The target is Immunity protein 53, from Mycobacteriales, and the binder is a nanobody; each chain is numbered sequentially from its first residue.

Target sequence: MSDDTEVLSTDARLRGHVFYVDGDWFFDVDWVRPDGTRDTDINSYEYGLIDPGPDPRLSGMRIVERIISEFDEKYRDLPYGSPRP

Starting nanobody: QVQLQESGGGLVQPGGSLRLSCAASGRTFKKRLDSWFRQAPGKEREFVAVAYSGNDRTFYADSVQGRFTVSRDDAKNTVYLQMNSLKPEDTAVYYCAILVEESPGSYSRYWGQGTQVTVSS

Backbone model:
Amino acid sequence: MSDDTEVLSTDARLRGHVFYVDGDWFFDVDWVRPDGTRDTDINSYEYGLIDPGPDPRLSGMRIVERIISEFDEKYRDLPYGSPRP
Amino acid sequence: QVQLQESGGGLVQPGGSLRLSCAASGRTFKKRLDSWFRQAPGKEREFVAVAYSGNDRTFYADSVQGRFTVSRDDAKNTVYLQMNSLKPEDTAVYYCAILVEESPGSYSRYWGQGTQVTVSS
Repeated sequence: MSDDTEVLSTDARLRGHVFYVDGDWFFDVDWVRPDGTRDTDINSYEYGLIDPGPDPRLSGMRIVERIISEFDEKYRDLPYGSPRP
Repeated sequence: QVQLQESGGGLVQPGGSLRLSCAASGRTFKKRLDSWFRQAPGKEREFVAVAYSGNDRTFYADSVQGRFTVSRDDAKNTVYLQMNSLKPEDTAVYYCAILVEESPGSYSRYWGQGTQVTVSS
């Protein structure tokens, strides 16, 4: 159930998810602590509002997947807690 | 526990400029997303711009890209919308909103009361 909205980087240091609040959809890509929990004490790697459309949850998942794929491909050496380049 | 107050609306000629302000009072938040929406008479609310805390990223609706700029003054707990090259189709009530993560996995959204912008000769 929760797995439908979560995506992890290959090294498990980033976790993305999509969520709905008060009429709009949002995405959040967070750094993950060694214990496997999202680190909410630091800024997200990336987060934002998802544009309205026919399937905003799917659109958000596409965004998260792209961001994490980019991280895996280009940015695996970033220090923990870095903002998205 | 959080209140938003928009200001800076008014009447302006086409091609003119206005700067909207949205002052937040109450609790301060380390991580938040600040956005502007607008609603013209007889139309649905539409997204205008968003600013992200922690990163210098911004995002704009296609209809305002290149003309509007969103910015933040963290010391004043205020977000701004600089509107340049205004057109009659920009006429609307403008609302600010913030999204905050109150605690892990718990999100809240707060809205302002709105400020009228009218672009007319």

Every structure and every verdict on binding below is a computed prediction, drawn from a score of the modelled interface and not from a measurement.

The starting nanobody is the current lead. The first design carries two edits in CDR3, L99Y and R109H. In the lead, L99 rests against the target's F19, V21 and F26, while R109 forms a salt bridge with the target's D24, hydrogen-bonds to the backbone of D22 and lies along D22, D24 and F26. What happens to predicted binding when both change?

Result: the design ranks worse, and the lead stays as it was. The model does not place either new side chain reliably, so there are no new contacts to read. A likely factor is that histidine is shorter than arginine and mostly neutral, which makes it a weaker partner for D24. The two edits came together, so their shares can't be separated.

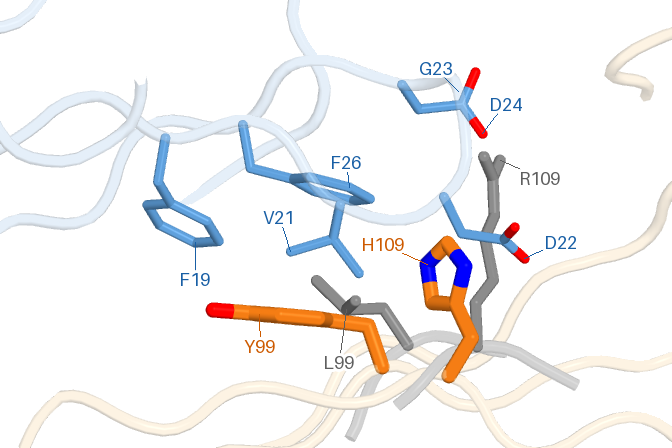
Close-up of the binder edits L99Y and R109H, old side chains gray and new ones orange, with target residues F19, V21, D22, G23, D24 and F26 in blue. Throughout, dashed lines are the polar contacts of just the one model drawn; some don't hold up in repeat predictions, and the text doesn't count them.

The next design makes one edit to the same lead, K31R in CDR1. K31 forms salt bridges with the target's D28 and D30, hydrogen-bonds to S44 and touches Y47, though it also sits near the positively charged R38. Does arginine do the job as well as lysine?

Result: predicted binding is essentially unchanged, and the lead is kept. R31 holds both salt bridges and the hydrogen bond to S44. It trades the contact with Y47 for contacts with T40, I42 and N43, plus a hydrogen bond to the backbone of I42. The simplest inference is that a positive charge facing two aspartates matters more here than which residue carries it.

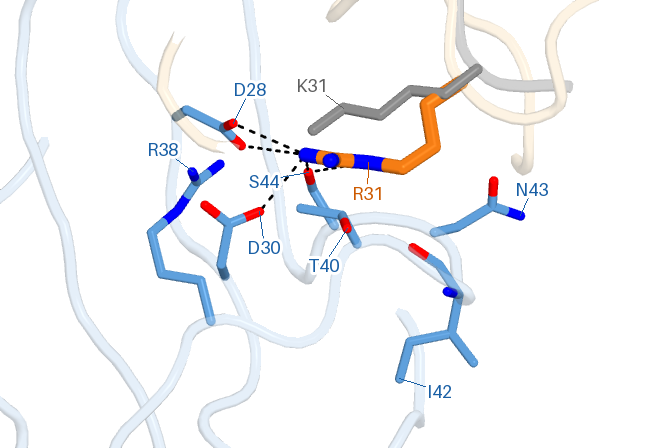
Close-up of the binder edit K31R, with target residues D28, D30, R38, T40, I42, N43 and S44.

Now S53M in CDR2 is paired with L99F in CDR3. S53 hydrogen-bonds to the target's Y47 through both its backbone and its side chain, and L99 still covers F19, V21 and F26. How does the pair fare?

Result: it is expected to hurt, so the lead does not change. Neither new side chain has a dependable position in the model. Methionine cannot replace serine's side-chain hydrogen bond, which may contribute, but the loss belongs to the pair.

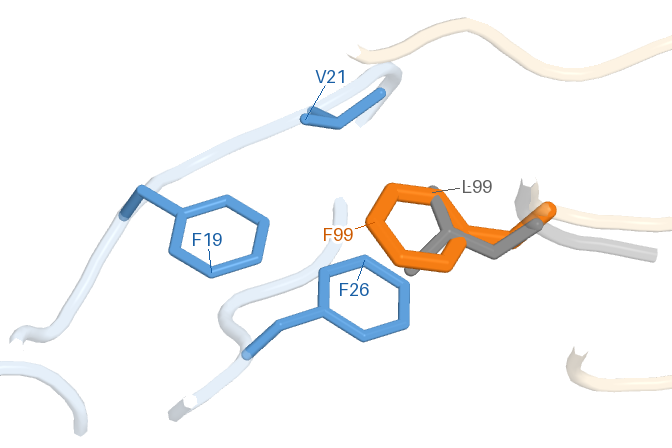
Close-up of the binder edit L99F, with target residues F19, V21 and F26.

The following design has a single edit in CDR1, R32T. R32 meets the target through its backbone, which hydrogen-bonds to Y47. What does it cost to swap a long, charged side chain for a small, neutral one?

Result: almost nothing, as predicted binding is unchanged and the lead stands. T32 keeps the same backbone hydrogen bond to Y47. Since the backbone makes the contact, the side chain probably has some freedom.

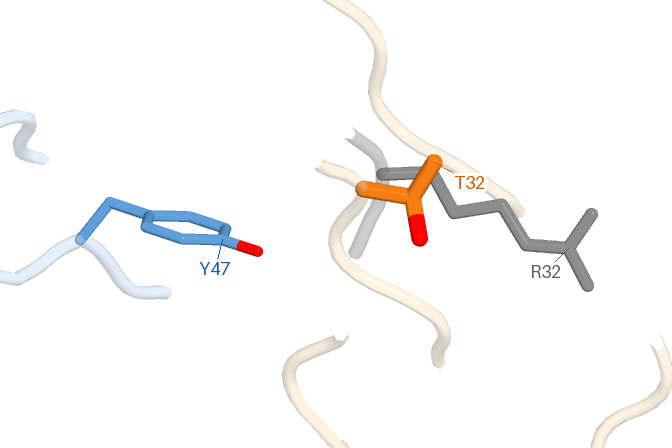
Close-up of the binder edit R32T, with target residue Y47.

In CDR3, Y107D is tried alone. Y107 lies over the target's F19 and V21 and hydrogen-bonds to D28. Can aspartate stand in for it?

Result: the design ranks worse, and the lead is retained. The new side chain isn't placed with confidence. Still, aspartate has no ring to cover F19 and V21, and it brings a negative charge towards D28, so a poor match is plausible. With only one edit made, the loss can be assigned to it.

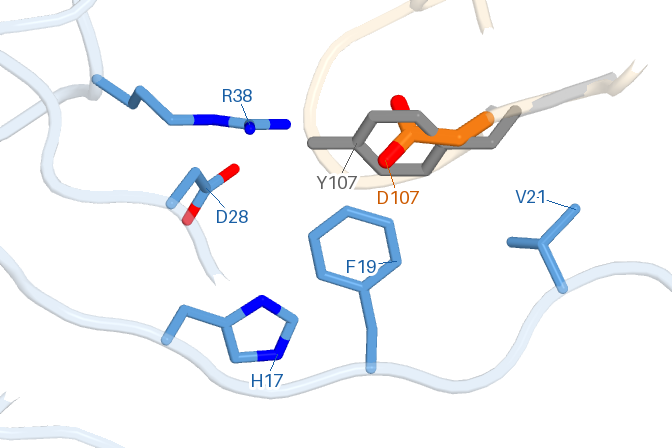
Close-up of the binder edit Y107D, with target residues H17, F19, V21, D28 and R38.

Another pair is Y52L in CDR2 with L99F in CDR3. Y52 rests on the target's Y47 and G48, and L99 on F19, V21 and F26. Does the interface tolerate both changes?

Result: predicted binding is reduced, and the lead remains the starting nanobody. Neither replacement has a reliable position, so the contacts don't explain the drop. L99F has now appeared in two designs that rank worse, each time with a different partner; that is suggestive, but it isolates nothing.

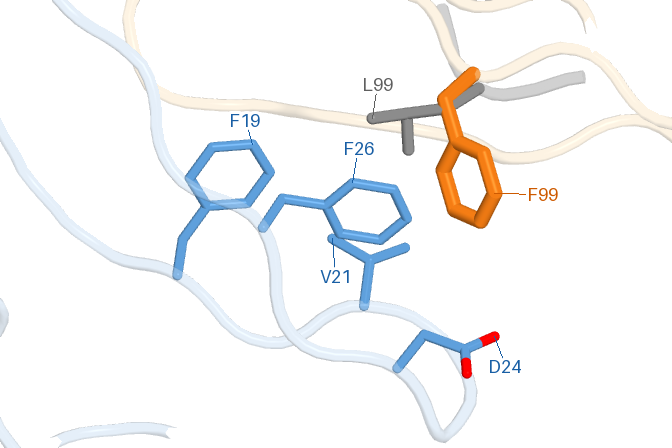
Close-up of the binder edit L99F, with target residues F19, V21, D24 and F26.

Two neighbours in CDR2 change next, S53N and G54P. S53 makes its two hydrogen bonds to the target's Y47, while G54 only grazes N43. What do asparagine and proline do here?

Result: predicted binding is improved, and the current lead now carries S53N and G54P. N53 makes only slight contact with N43 and Y47, but P54 settles against P83, and the neighbouring N55 gains a hydrogen bond to the backbone of R84. Proline probably helps by offering nonpolar surface to another proline, though the two edits were not tested apart.

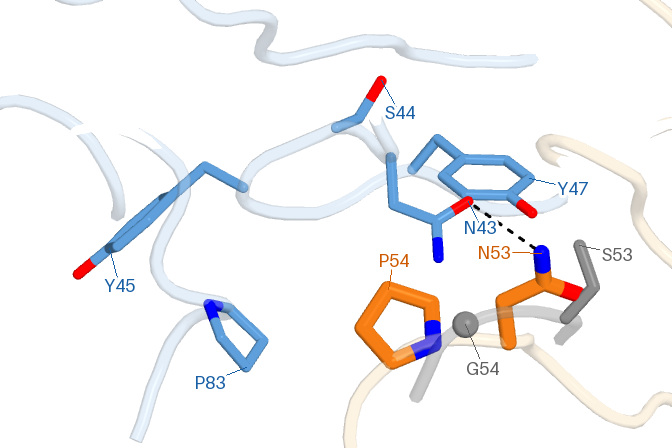
Close-up of the binder edits S53N and G54P, with target residues N43, S44, Y45, Y47 and P83.

Building on that lead, a design combines K30L in CDR1 with N55S in CDR2. K30 lies at the margin, scarcely reaching the target's D41 and N43. N55 touches P83 and hydrogen-bonds to the backbone of R84. Is this exchange worth making?

Result: it is expected to help, and both edits join the current lead. L30 now lies against I42 and N43, and S55 hydrogen-bonds to E46 instead of R84. Nearby, F37 reaches L49, Y52 reaches E46, and N53 pairs backbone to backbone with Y47. Leucine's nonpolar side chain suits I42 better than a charged lysine would, a reasonable but partial explanation for a paired change.

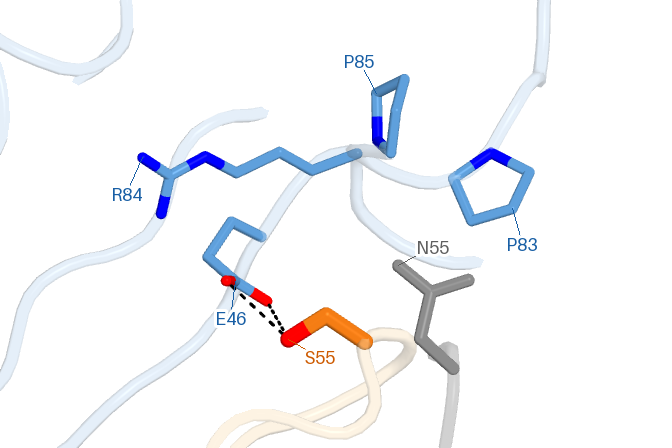
Close-up of the binder edit N55S, with target residues E46, P83, R84 and P85.

Position 31 returns with the opposite charge, K31E. In the current lead K31 still bridges the target's D28 and D30, hydrogen-bonds to S44 and touches Y47, with R38 close by. Could glutamate use R38 instead?

Result: the design ranks far worse, and the lead is unchanged. E31 hydrogen-bonds to the side chain and backbone of S44 and lies against S44 and Y47, but it forms no salt bridge with R38. Both bridges to the aspartates are gone, and Y52 loses F27 and E46. Placing a negative charge near D28 and D30 is the likely fault.

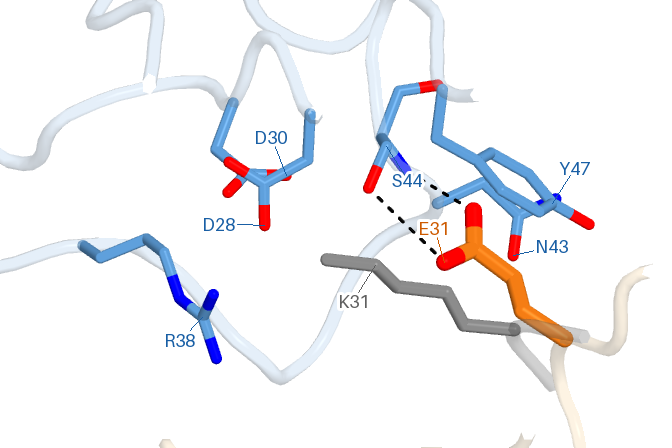
Close-up of the binder edit K31E, with target residues D28, D30, R38, N43, S44 and Y47.

Next come Y52F in CDR2 and R109T in CDR3. Y52 now lies against the target's F27, E46 and G48 and hydrogen-bonds to the backbone of L49. R109 keeps its salt bridge with D24 and its hold on D22 and F26. What follows when the first loses a hydroxyl and the second its charge?

Result: predicted binding is greatly reduced, and the lead stays put. Neither new side chain is placed dependably. Threonine is neutral and cannot form the salt bridge with D24, which probably matters, but how much Y52F adds is unknown.

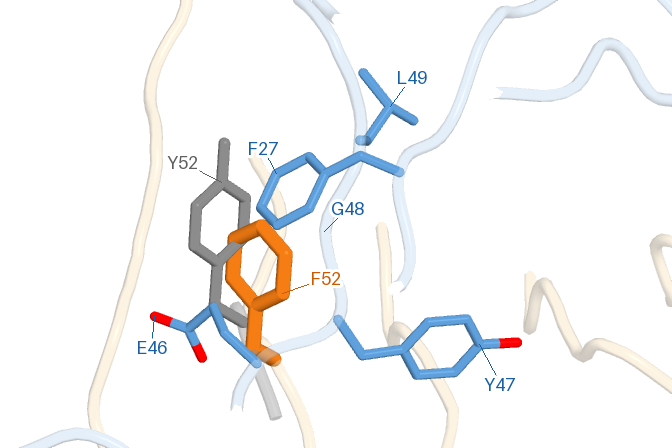
Close-up of the binder edit Y52F, the variant laid onto the earlier design's pose, with target residues F27, E46, Y47, G48 and L49.

Position 32 is edited again, this time R32M. In the current lead R32 makes only slight contact with the target's Y47. What does a nonpolar side chain do in its place?

Result: the design ranks better, and R32M is added to the current lead. The backbone of M32 hydrogen-bonds to Y47, and F47 gains contact with D51. Against that, Y52 loses its hydrogen bond to the backbone of L49 and W111 loses one to D22. With gains and losses this mixed, the contacts don't fully explain the improvement.

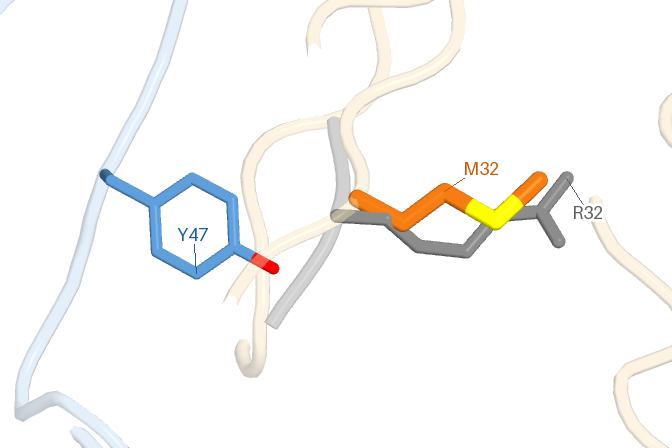
Close-up of the binder edit R32M, with target residue Y47.

A CDR2 pair follows, Y52K and F59Y. Y52 rests on the target's F27, E46 and G48, and F59 barely meets D51. Can lysine take over at 52?

Result: it is expected to hurt badly, and the lead holds. K52 only skims Y47, and Y59 is no closer to D51 than F59 was. The contacts of F37 with L49 and F47 with D51 disappear, as does the backbone pairing of N53 with Y47; new hydrogen bonds from Y107 to R38 and W111 to D22 do not make up for them. The loss of contact with F27 and E46 is the most visible likely cause, with the usual doubt about a pair.

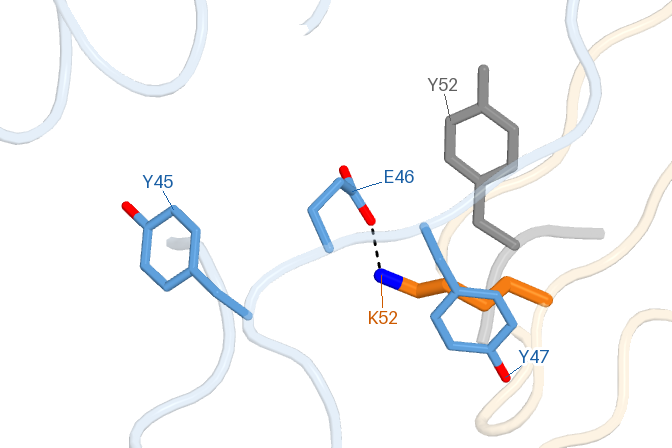
Close-up of the binder edit Y52K, the old binder laid onto the new pose, with target residues Y45, E46 and Y47.

The next design joins D34M in CDR1 to Y107F in CDR3. D34 has no steady contact with the target. Y107 covers F19 and V21 and hydrogen-bonds to D28. Does binding depend on that hydroxyl?

Result: predicted binding is improved, and the current lead takes on both edits. F107 keeps F19 and V21 but gives up the hydrogen bond to D28, and M34 still touches nothing steadily. The aromatic ring therefore seems to matter more at 107 than the hydroxyl. The contacts do not show where the gain comes from, and either edit could be responsible.

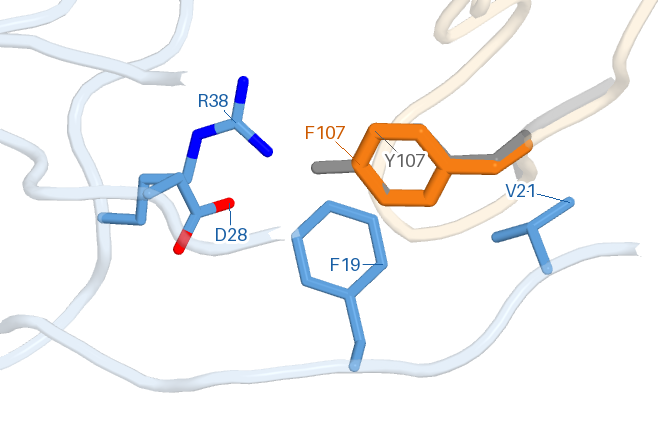
Close-up of the binder edit Y107F, with target residues F19, V21, D28 and R38.

R57I in CDR2 is now combined with L99I in CDR3. R57 forms a salt bridge with the target's E46, lies along R84 despite the like charge, and hydrogen-bonds to the backbone of P85. L99 covers F19, V21 and F26. Can isoleucine serve in both places?

Result: the design ranks far worse, and the lead is kept. Neither isoleucine is placed with confidence. At 57, an uncharged side chain cannot pair with E46, a likely part of the loss; the share due to L99I remains open.

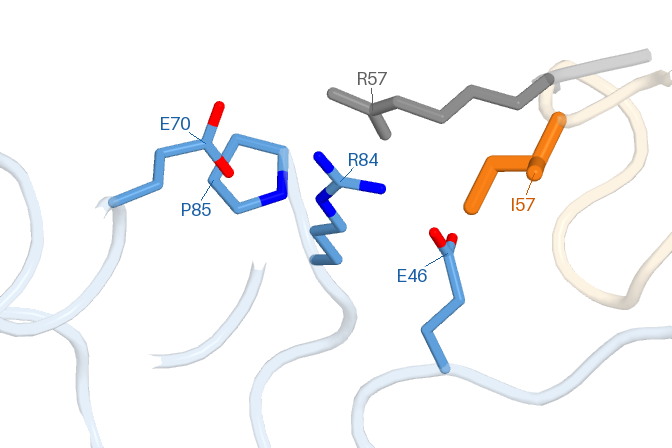
Close-up of the binder edit R57I, the variant laid onto the earlier design's pose, with target residues E46, E70, R84 and P85.

Two smaller, polar residues enter CDR2 together, Y52T and F59S. Y52 lies on the target's F27, E46 and G48, and F59 has no steady contact. What becomes of the interface without these two rings?

Result: predicted binding is unchanged, so the lead is not replaced. T52 still touches F27 and E46 and adds a hydrogen bond to E46, while S59 hydrogen-bonds to D51. The backbone of S55 also bonds to E46, but R57 loses its salt bridge there. New polar contacts probably offset what is lost.

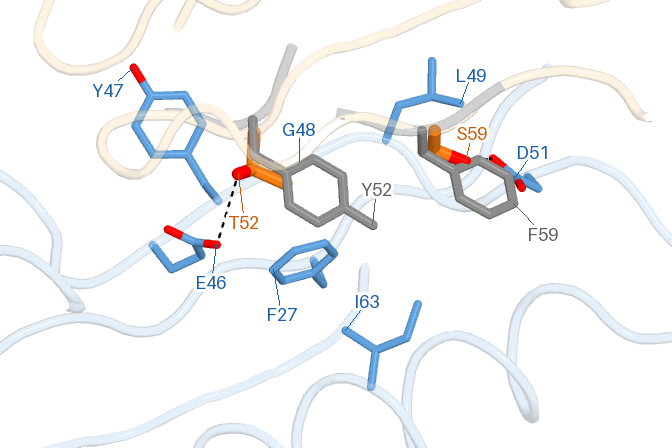
Close-up of the binder edits Y52T and F59S, with target residues F27, E46, Y47, G48, L49, D51 and I63.

M32W in CDR1 is then paired with N53I in CDR2. The backbone of M32 hydrogen-bonds to the target's Y47, and N53 pairs with Y47 backbone to backbone while also lying against it. Is there room for two larger nonpolar side chains around Y47?

Result: predicted binding is sharply reduced, and the lead stands. I53 keeps the contacts N53 had, but W32 loses the backbone hydrogen bond and only brushes Y47. Tryptophan's bulk may be what disturbs this spot, though the pair leaves that unproven.

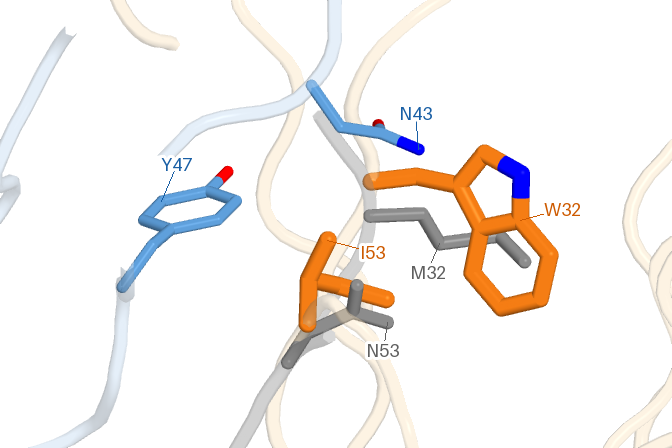
Close-up of the binder edits M32W and N53I, with target residues N43 and Y47.

The last design pairs L33M in CDR1 with L99F in CDR3. L33 touches the target's F26, Y47, G48 and L49, and L99 covers F19, V21 and F26. Do these nonpolar swaps preserve the contacts?

Result: the design ranks far worse, and the lead is unchanged. M33 loses L49, and F99 keeps only F26. Elsewhere, F37 leaves D24, P54 shifts from P83 to E46, and R57 drops its hydrogen bond to the backbone of P85. The larger, rigid phenylalanine probably fits this patch less well than leucine, but L33M may share the blame.

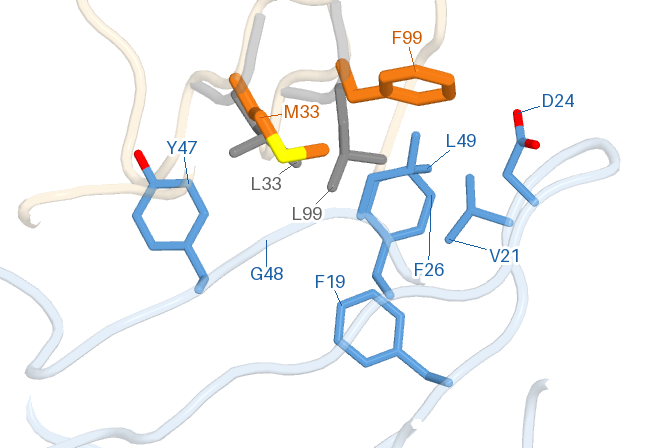
Close-up of the binder edits L33M and L99F, with target residues F19, V21, D24, F26, Y47, G48 and L49.

The overall best is therefore the lead carrying K30L, R32M, D34M, S53N, G54P, N55S and Y107F, and it is predicted to bind far better than the starting nanobody.

Final nanobody: QVQLQESGGGLVQPGGSLRLSCAASGRTFLKMLMSWFRQAPGKEREFVAVAYNPSDRTFYADSVQGRFTVSRDDAKNTVYLQMNSLKPEDTAVYYCAILVEESPGSFSRYWGQGTQVTVSS

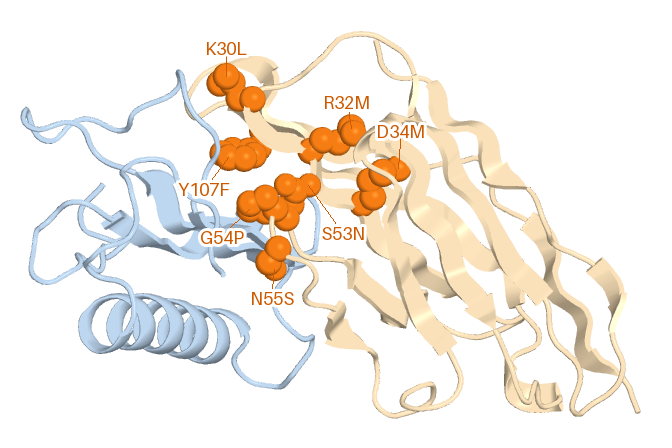
The whole final complex, target in pale blue and binder in pale orange, with the side chains that differ from the start shown as orange spheres.

What, then, does this target want from a binder? The predictions favor a positive charge at 31, facing the target's D28 and D30: lysine and arginine rank alike, and glutamate ranks far worse. Arginine at 109, paired with D24, and at 57, paired with E46, also looks worth keeping, although each was replaced only alongside another edit.

Between the charges, the target's F19, V21 and F26 call for nonpolar cover. Leucine at 99 is the safest choice, since every design that replaces it with tyrosine, phenylalanine or isoleucine ranks worse, always with a second edit present. An aromatic ring suits 107: phenylalanine appears in an improved pair, while aspartate alone is expected to hurt. L33 adds contact with F26, Y47, G48 and L49, but was tested only together with L99F.

Around the target's Y47, the backbone does much of the work. Position 32 accepts threonine and favors methionine, whereas tryptophan appears only in a much poorer pair. At 53 to 55, asparagine, proline and serine form the favored set, with the proline against P83 and the serine bonded to E46. Position 52 is less settled: tyrosine works, threonine holds level when paired with F59S, and leucine, phenylalanine and lysine occur only in pairs that rank worse.

The predictions advise against negative charge near D28 and D30, against giving up the arginines that face D24 and E46, and against reshaping the leucine at 99.